The target is a DUF1722 domain-containing protein from Salinicoccus: MKERGRIEQLWAHEKYSVMYHSQSHYERIRAALKNEPTFETVVSLIESAKAVPPAQGSMTNAFDHMWGYFKNICNEAEKEQYREMKRAFLSGNIAGATLITFLHHLSEKYEVDYLLQSSLLQSEE

The starting binder is a nanobody: DVQLVESGGGLVQPGGSLRLSCAYSGSLSRNFFMDWYRQAPGKERELVAGIYIIGGSSADSTNYADSVKGRFTISRDSAKNTVYLQMNSLKPEDTAVYYCNAEVPRPYVVRFYWGQGTQVTVSS

Backbone model:
């Protein structure tokens, strides 16, 4: 497999984990990907991003981006459940793992392979 | 596959305005990024503005480079499959070739597509 193809697979796998950890690192890596990086450079940038402890804001941003795959195809009960879980998460009443589990369930139900292959959803929380 | 066609570049005086368009077509995913990048001679491509497009929704997430915040606006018209960059209060340092870029998730990869670019020149 060509180096660019390996980079594109790696990014598909890791982008939501990166976003979950740090929005600024996520944007930095997206920019790097548009300027012909090496595979090793991208791996290093991803490792640096995942070393940042996730904050509520970056976690919420990752959840909202993944939710975008469902908001126009899921039923009203699922929409209400996302809203309530997000509110509870922002209030400190549930852990981020609970939202990951819910988004994983929706990804299975609606067969969203792009999300199912992501490292964030495969973390099995 | 995905095709991107930019238009709307040209010569403009400092303080002037231009609107760039990027018409997109082909096998897009449900959700994808459309970004405007620019490249001045001897420099790397730099992000200008981006928009995260969610299929079937009018609510999109946008982001901007610090150097253009308050002057540039990214938007889309879903009926025309077109993304716009409204550029106001143009400065000589905005002179560059402006590229449209699509970042398209596929099941196991993220594909990147580029338009041909459109020249923007800001000079008196």
């Amino acid at each position: 497999m060509k180096e660019r193809g390996r980079i594109e697979q790696l990014w598909a796998h890791e982008k939501y984990s990166v976003m979950y950890h740090s929005q600024s690192h996520y944007e930095r890596i997206r920019a790097a990907l548009k300027n012909e990086p090496t595979f090793e450079t991208v791996v290093s940038l991803i490792e640096s991003a995942k070393a940042v402890p996730p904050a509520q804001g970056s976690m919420t941003n990752a959840f909202d981006h993944m939710w975008g795959y469902f908001k126009n195809i899921c039923n009203e009960a699922e929409k209400e459940q996302y809203r309530e879980m997000k509110r509870a998460f922002l209030s400190g009443n549930i852990a981020g793992a609970t939202l990951i589990t819910f988004l994983h369930h929706l990804s299975e139900k609606y067969e969203v392979d792009y999300l199912l292959q992501s490292s964030l959803l495969q973390s099995e929380e | 596959d995905v095709q991107l066609v930019e238009s709307g570049g040209g010569l403009v005086q400092p303080g002037g305005s231009l609107r760039l368009s990027c018409a997109y077509s082909g096998s897009l995913s449900r959700n994808f990024f459309m970004d405007w990048y620019r490249q001045a001679p001897g420099k790397e491509r730099e992000l200008v503005a981006g928009i995260y497009i969610i299929g079937g929704s009018s609510a999109d997430s946008t982001n901007y480079a610090d150097s253009v915040k308050g002057r540039f606006t990214i938007s889309r018209d879903s009926a025309k499959n077109t993304v716009y960059l409204q550029m106001n209060s143009l400065k000589p340092e905005d002179t560059a070739v402006y590229y449209c870029n699509a970042e398209v998730p596929r099941p196991y990869v993220v594909r990147f597509y580029w338009g041909q670019g459109t020249q923007v020149t800001v000079s008196s």

The site is mostly helical. Target R30 and K34 form a basic patch facing binder D35 and E103, while the binder's CDR3 loop also reaches target E8, W11 and Y114. Numbering is sequential along each chain, not an antibody scheme. All structures and outcomes here are computed, and no binding has been measured.

Binder G56 in CDR2 grazes target N72. In CDR3, E103 pairs with target R30 and K34 and hydrogen-bonds to W11, and Y108 rests on target Q117. Are G56N, E103N and Y108V worth making?

Prediction: Probably not; binding is expected to fall sharply. No reliable pose emerges, plausibly because asparagine cannot replace E103's salt bridges.

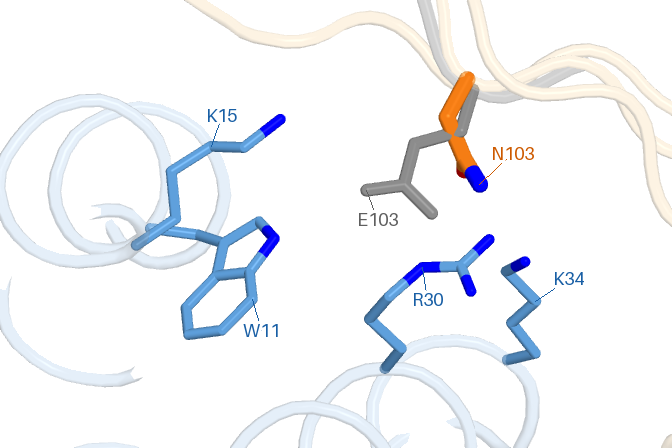
E103N on the earlier pose near target W11, R30 and K34, with the old side chain gray, the new orange and target residues blue. In every panel, a dashed line is a polar contact in that particular model; only those that persist from model to model count as bonds in the text.

Binder D35 in CDR1 pairs with target R30 and K34. In CDR3, P105 touches target Y114 and R111 pairs with target E8. Are D35L, P105G and R111D harmful or helpful?

Prediction: Very harmful, apparently. The binder cannot be placed confidently, perhaps because two charge pairings are removed together.

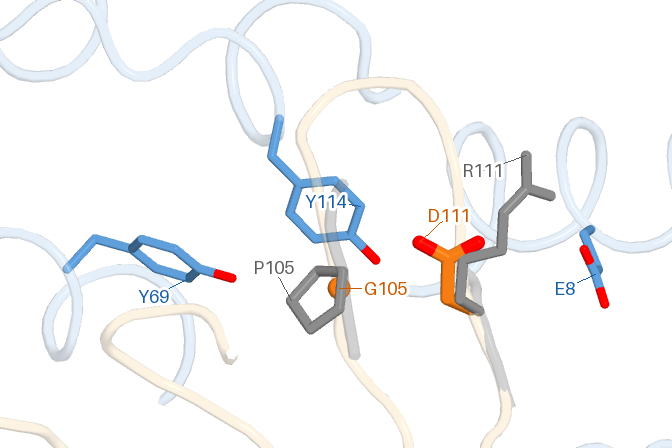
P105G and R111D on the earlier pose, near target E8 and Y114.

The binder's own R30, in CDR1, lies against target Y69 and hydrogen-bonds to its backbone; binder Y108 touches target Q117. Could R30G and Y108F boost affinity?

Prediction: Yes, modelled binding improves, making this the current lead. F108 still touches target Q117, suggesting the hydroxyl is dispensable. G30 has no steady partner, and contacts with target H65, G68 and K71 are lost, so the contacts do not explain the gain.

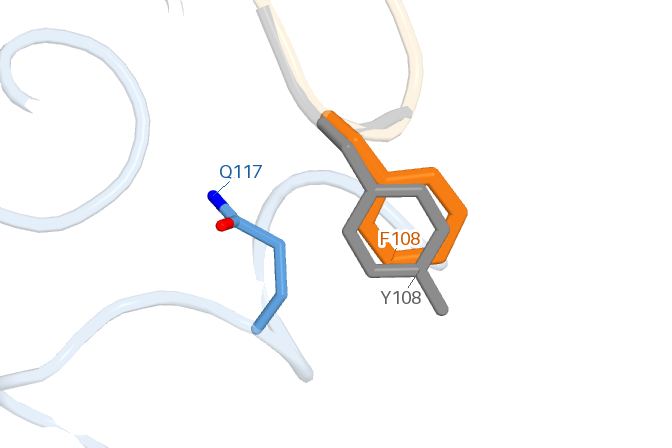
Y108F beside target Q117.

Binder F33 in CDR1 rests on target Y26 and R30, beside binder D35's salt bridges. Would you keep a mutant with F33H and D35N?

Prediction: Drop it; computed binding suffers. H33 hydrogen-bonds to target Y26, and both new residues to target R30, but these bonds probably cannot make up for the lost salt bridges.

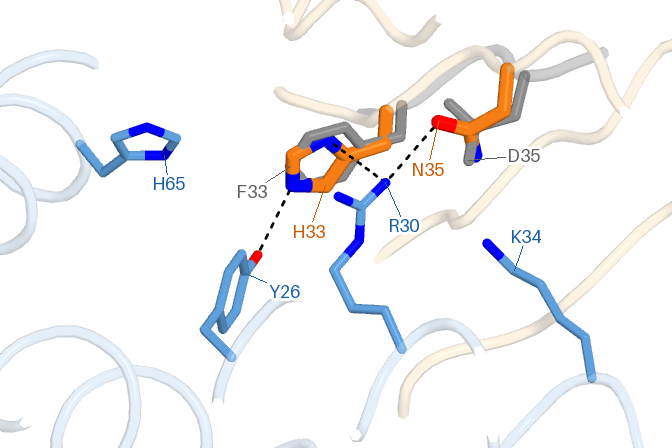
F33H and D35N with target Y26, R30 and K34.

Binder P105 meets target Y114, and F112 in CDR3 nestles against target E8, L33 and K34. Are P105F and F112R worthwhile?

Prediction: Probably not; a large loss is expected, with no dependable pose. Replacing proline may reshape the loop, and arginine may be repelled by target K34.

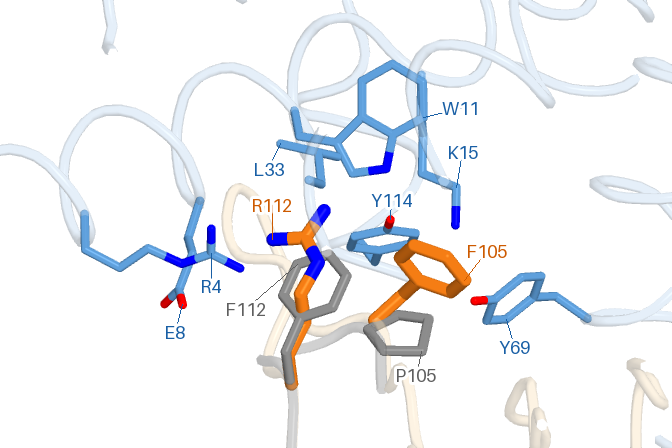
P105F and F112R on the earlier pose, near target E8, L33 and Y114.

The backbone of binder G55 in CDR2 hydrogen-bonds to target N72. V110 in CDR3 bonds backbone to backbone with target E8 and touches W11, A12 and Y114. Do G55A and V110G hurt or help?

Prediction: They apparently hurt greatly, leaving the pose uncertain. Glycine probably leaves the nonpolar surface under V110 uncovered.

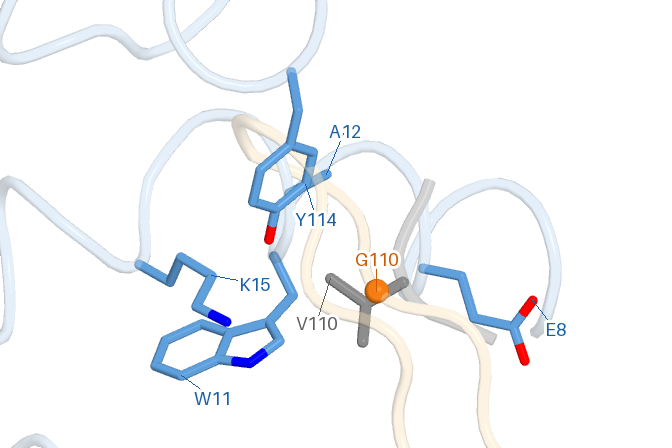
V110G on the earlier pose, near target E8, W11, A12 and Y114.

Binder G55 bonds to target N72, F108 touches target Q117, and F112 lies against target E8, L33 and K34. Could G55Y, F108L and F112R strengthen binding?

Prediction: No, modelled binding drops steeply, with no trustworthy pose. F112R appears in a second large loss, which casts suspicion on it without isolating it.

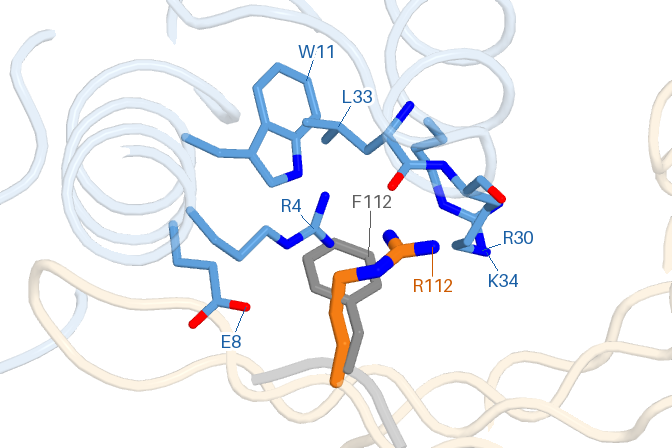
F112R on the earlier pose, near target E8, L33 and K34.

In CDR3, P107 only brushes target D113, Y114 and Q117, while V109 sits on target E8 and Q9. Would you keep P107R with V109A?

Prediction: Keep them; computed binding improves, and this becomes the current lead. R107 forms a salt bridge with target D113, the likeliest source of the gain. A109 retains valine's partners, though binder E103 loses its bond to target W11.

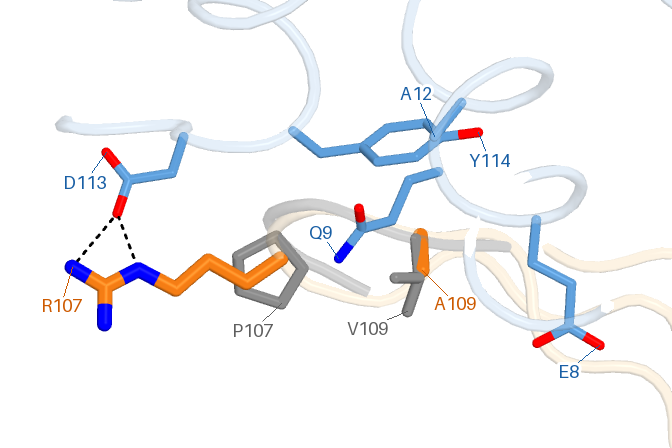
V109A and P107R with target E8, Q9 and D113.

Binder F33 now touches only target R30, and I54 and S57 in CDR2 lack steady partners. Are F33Y, I54V and S57D worth making?

Prediction: Probably, yes. A gain is expected, and this mutant becomes the current lead. Y33 lies against target Y26 and R30 and hydrogen-bonds to Y26. V54 just grazes target K71 and D57 has no steady contact, so the tyrosine seems the main contributor.

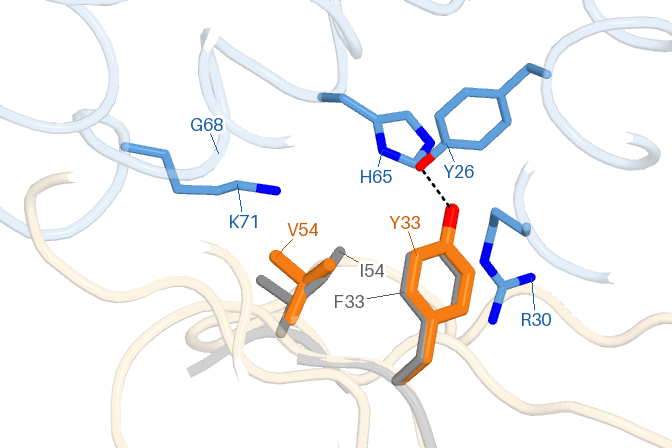
F33Y and I54V with target Y26, R30 and K71.

Binder Y33 engages target Y26 and R30, and R107 pairs with target D113. Are Y33S and R107E harmful or helpful?

Prediction: Strongly harmful, it appears. S33 scarcely reaches target R30, and E107 only skims target Y114. Losing both the ring and the salt bridge probably outweighs new contacts made by CDR2.

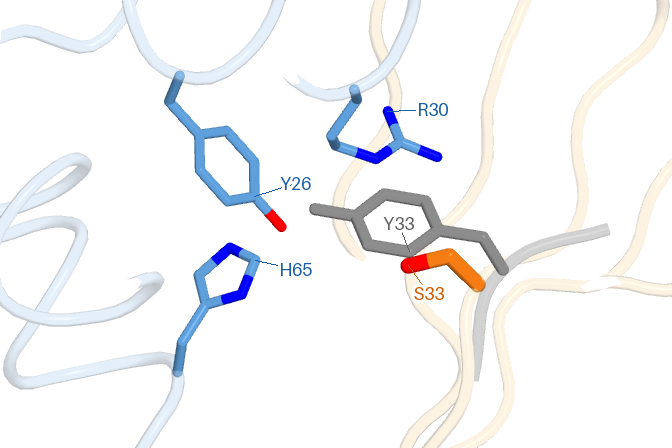
Y33S with target Y26, R30 and H65.

Binder Y33 covers target Y26 and R30, while D35 pairs with the basic patch. Could Y33R and D35S raise affinity?

Prediction: No, modelled binding falls heavily. R33 brings positive charge close to target R30, and S35 holds no steady contact, so repulsion likely replaces attraction.

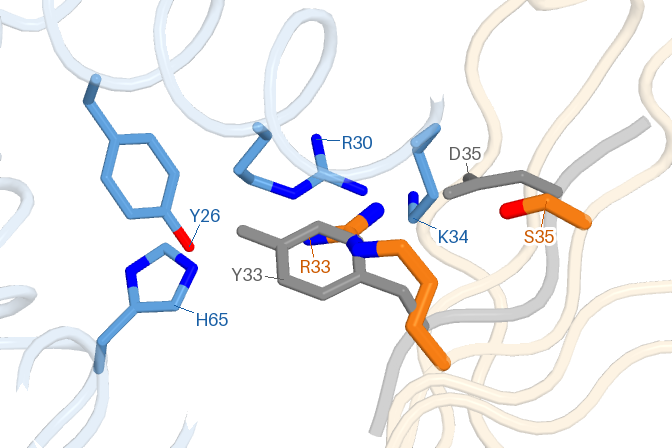
Y33R and D35S with target Y26, R30 and K34.

Binder S58 in CDR2 hydrogen-bonds to target K71, and A109 touches target E8 and Q9. Would you keep or drop S58K with A109L?

Prediction: Either way; computed binding hardly shifts, and the current lead stays. K58 loses the bond, L109 keeps the same partners, and binder E103 regains its bond to target W11. Position 109 seems tolerant of size.

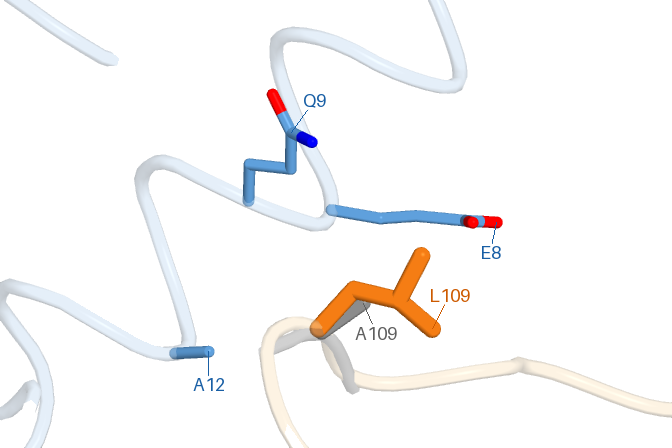
A109L with target E8, Q9 and A12.

Binder G55 now only skirts target K71 and N72, while R107 pairs with target D113. Are G55D and R107V worthwhile?

Prediction: Not for binding; little change is expected, so the current lead stands. V107 touches target D113 without a salt bridge, and D55's backbone bonds to target N72. The effects may cancel, or that bridge may matter less than it seemed.

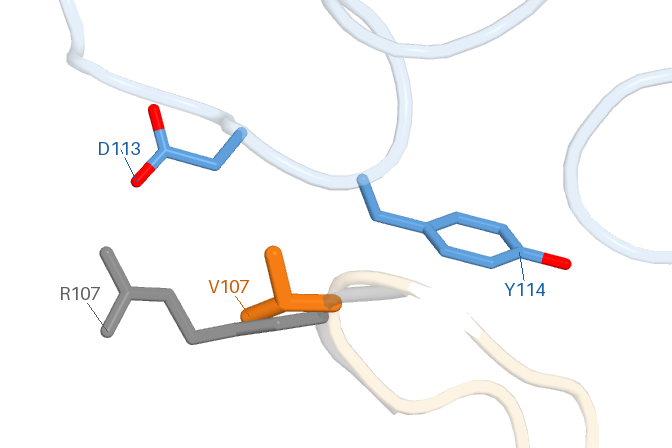
R107V with target D113 and Y114.

Binder N101 in CDR3 touches and hydrogen-bonds to target K34, and P105 rests on target Y114. Do N101R and P105V hurt or help?

Prediction: They apparently hurt badly, and no convincing pose forms. Arginine may crowd and repel target K34, while losing proline may loosen the loop.

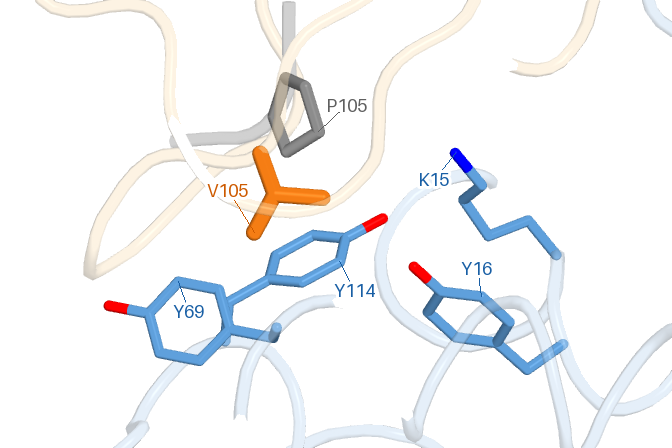
P105V with target K15, Y69 and Y114.

Binder Y33 hydrogen-bonds to target Y26, and N101 to target K34. Could Y33W and N101H tighten binding?

Prediction: No, a large loss is computed. W33 keeps its bond, but H101 merely touches target K34, which also loses its salt bridge to binder D35. The bulkier side chains may disturb the fit around the basic patch.

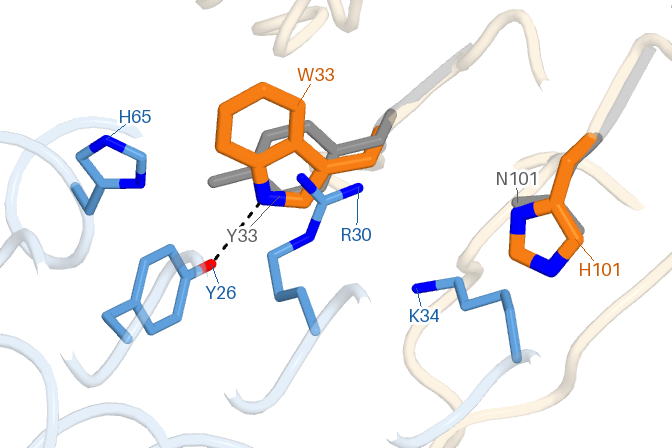
Y33W and N101H with target Y26, R30 and K34.

Binder N101 bonds to target K34, and E103 pairs with target R30 and K34. Would you keep N101P with E103P?

Prediction: Drop them; modelled binding suffers severely, with no reliable pose. Prolines cannot supply these polar contacts and probably distort the start of CDR3.

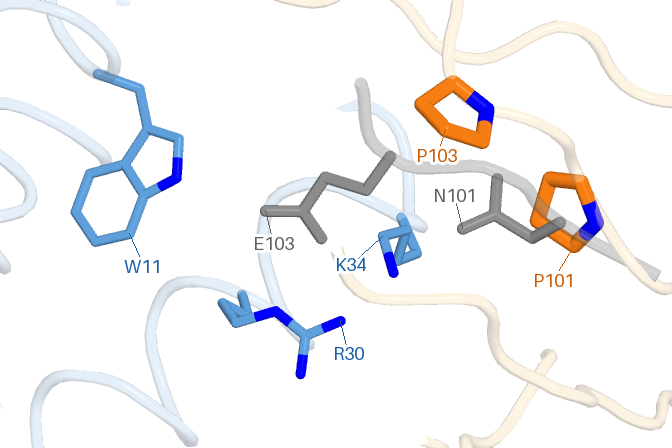
N101P and E103P on the earlier pose, near target W11, R30 and K34.

Binder Y33 rests on target Y26 and R30, and E103 bridges the basic patch. Are Y33S and E103Q worth making?

Prediction: Probably not; binding is expected to fall sharply, and the pose is unresolved. Glutamine has glutamate's shape without its charge, although the missing ring could also explain the loss.

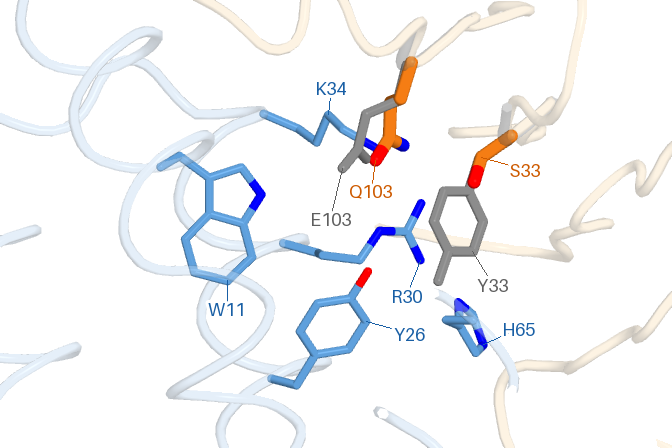
Y33S and E103Q on the earlier pose, near target Y26, R30 and K34.

The best design carries R30G, F33Y, I54V, S57D, P107R, Y108F and V109A, and is predicted to bind far better than the start, through a confidently modelled interface: DVQLVESGGGLVQPGGSLRLSCAYSGSLSGNFYMDWYRQAPGKERELVAGIYIVGGDSADSTNYADSVKGRFTISRDSAKNTVYLQMNSLKPEDTAVYYCNAEVPRRFAVRFYWGQGTQVTVSS

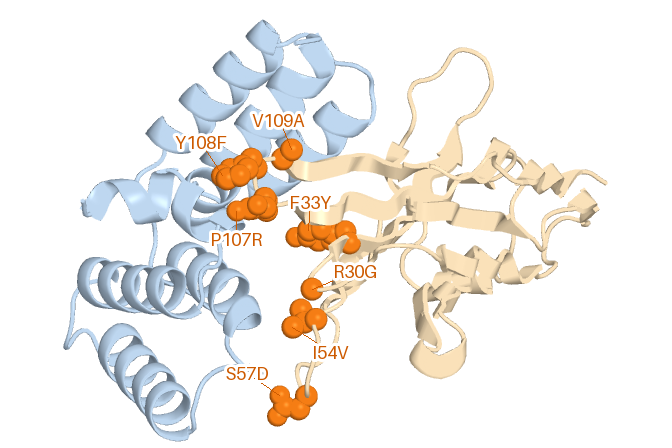
The final complex, with the target pale blue, the binder pale orange and the mutated side chains as orange spheres.

Because mutations always come in groups here, individual roles remain inferences. Above all, the predictions favor acids at binder positions 35 and 103 facing target R30 and K34, supported by a compact asparagine at 101 and a tyrosine at 33 that reaches target Y26. They also favor nonpolar packing from binder P105, V110 and F112, and pairing binder R111 with target E8.

There is more freedom at binder 107, where arginine suits target D113 but valine is tolerated alongside G55D, and at 109, which accepts alanine, valine or leucine. Phenylalanine serves at 108. The predictions argue against neutralizing the two acids, adding positive charge or bulk beside the basic patch, and stripping back the side chains at binder 33 or 110.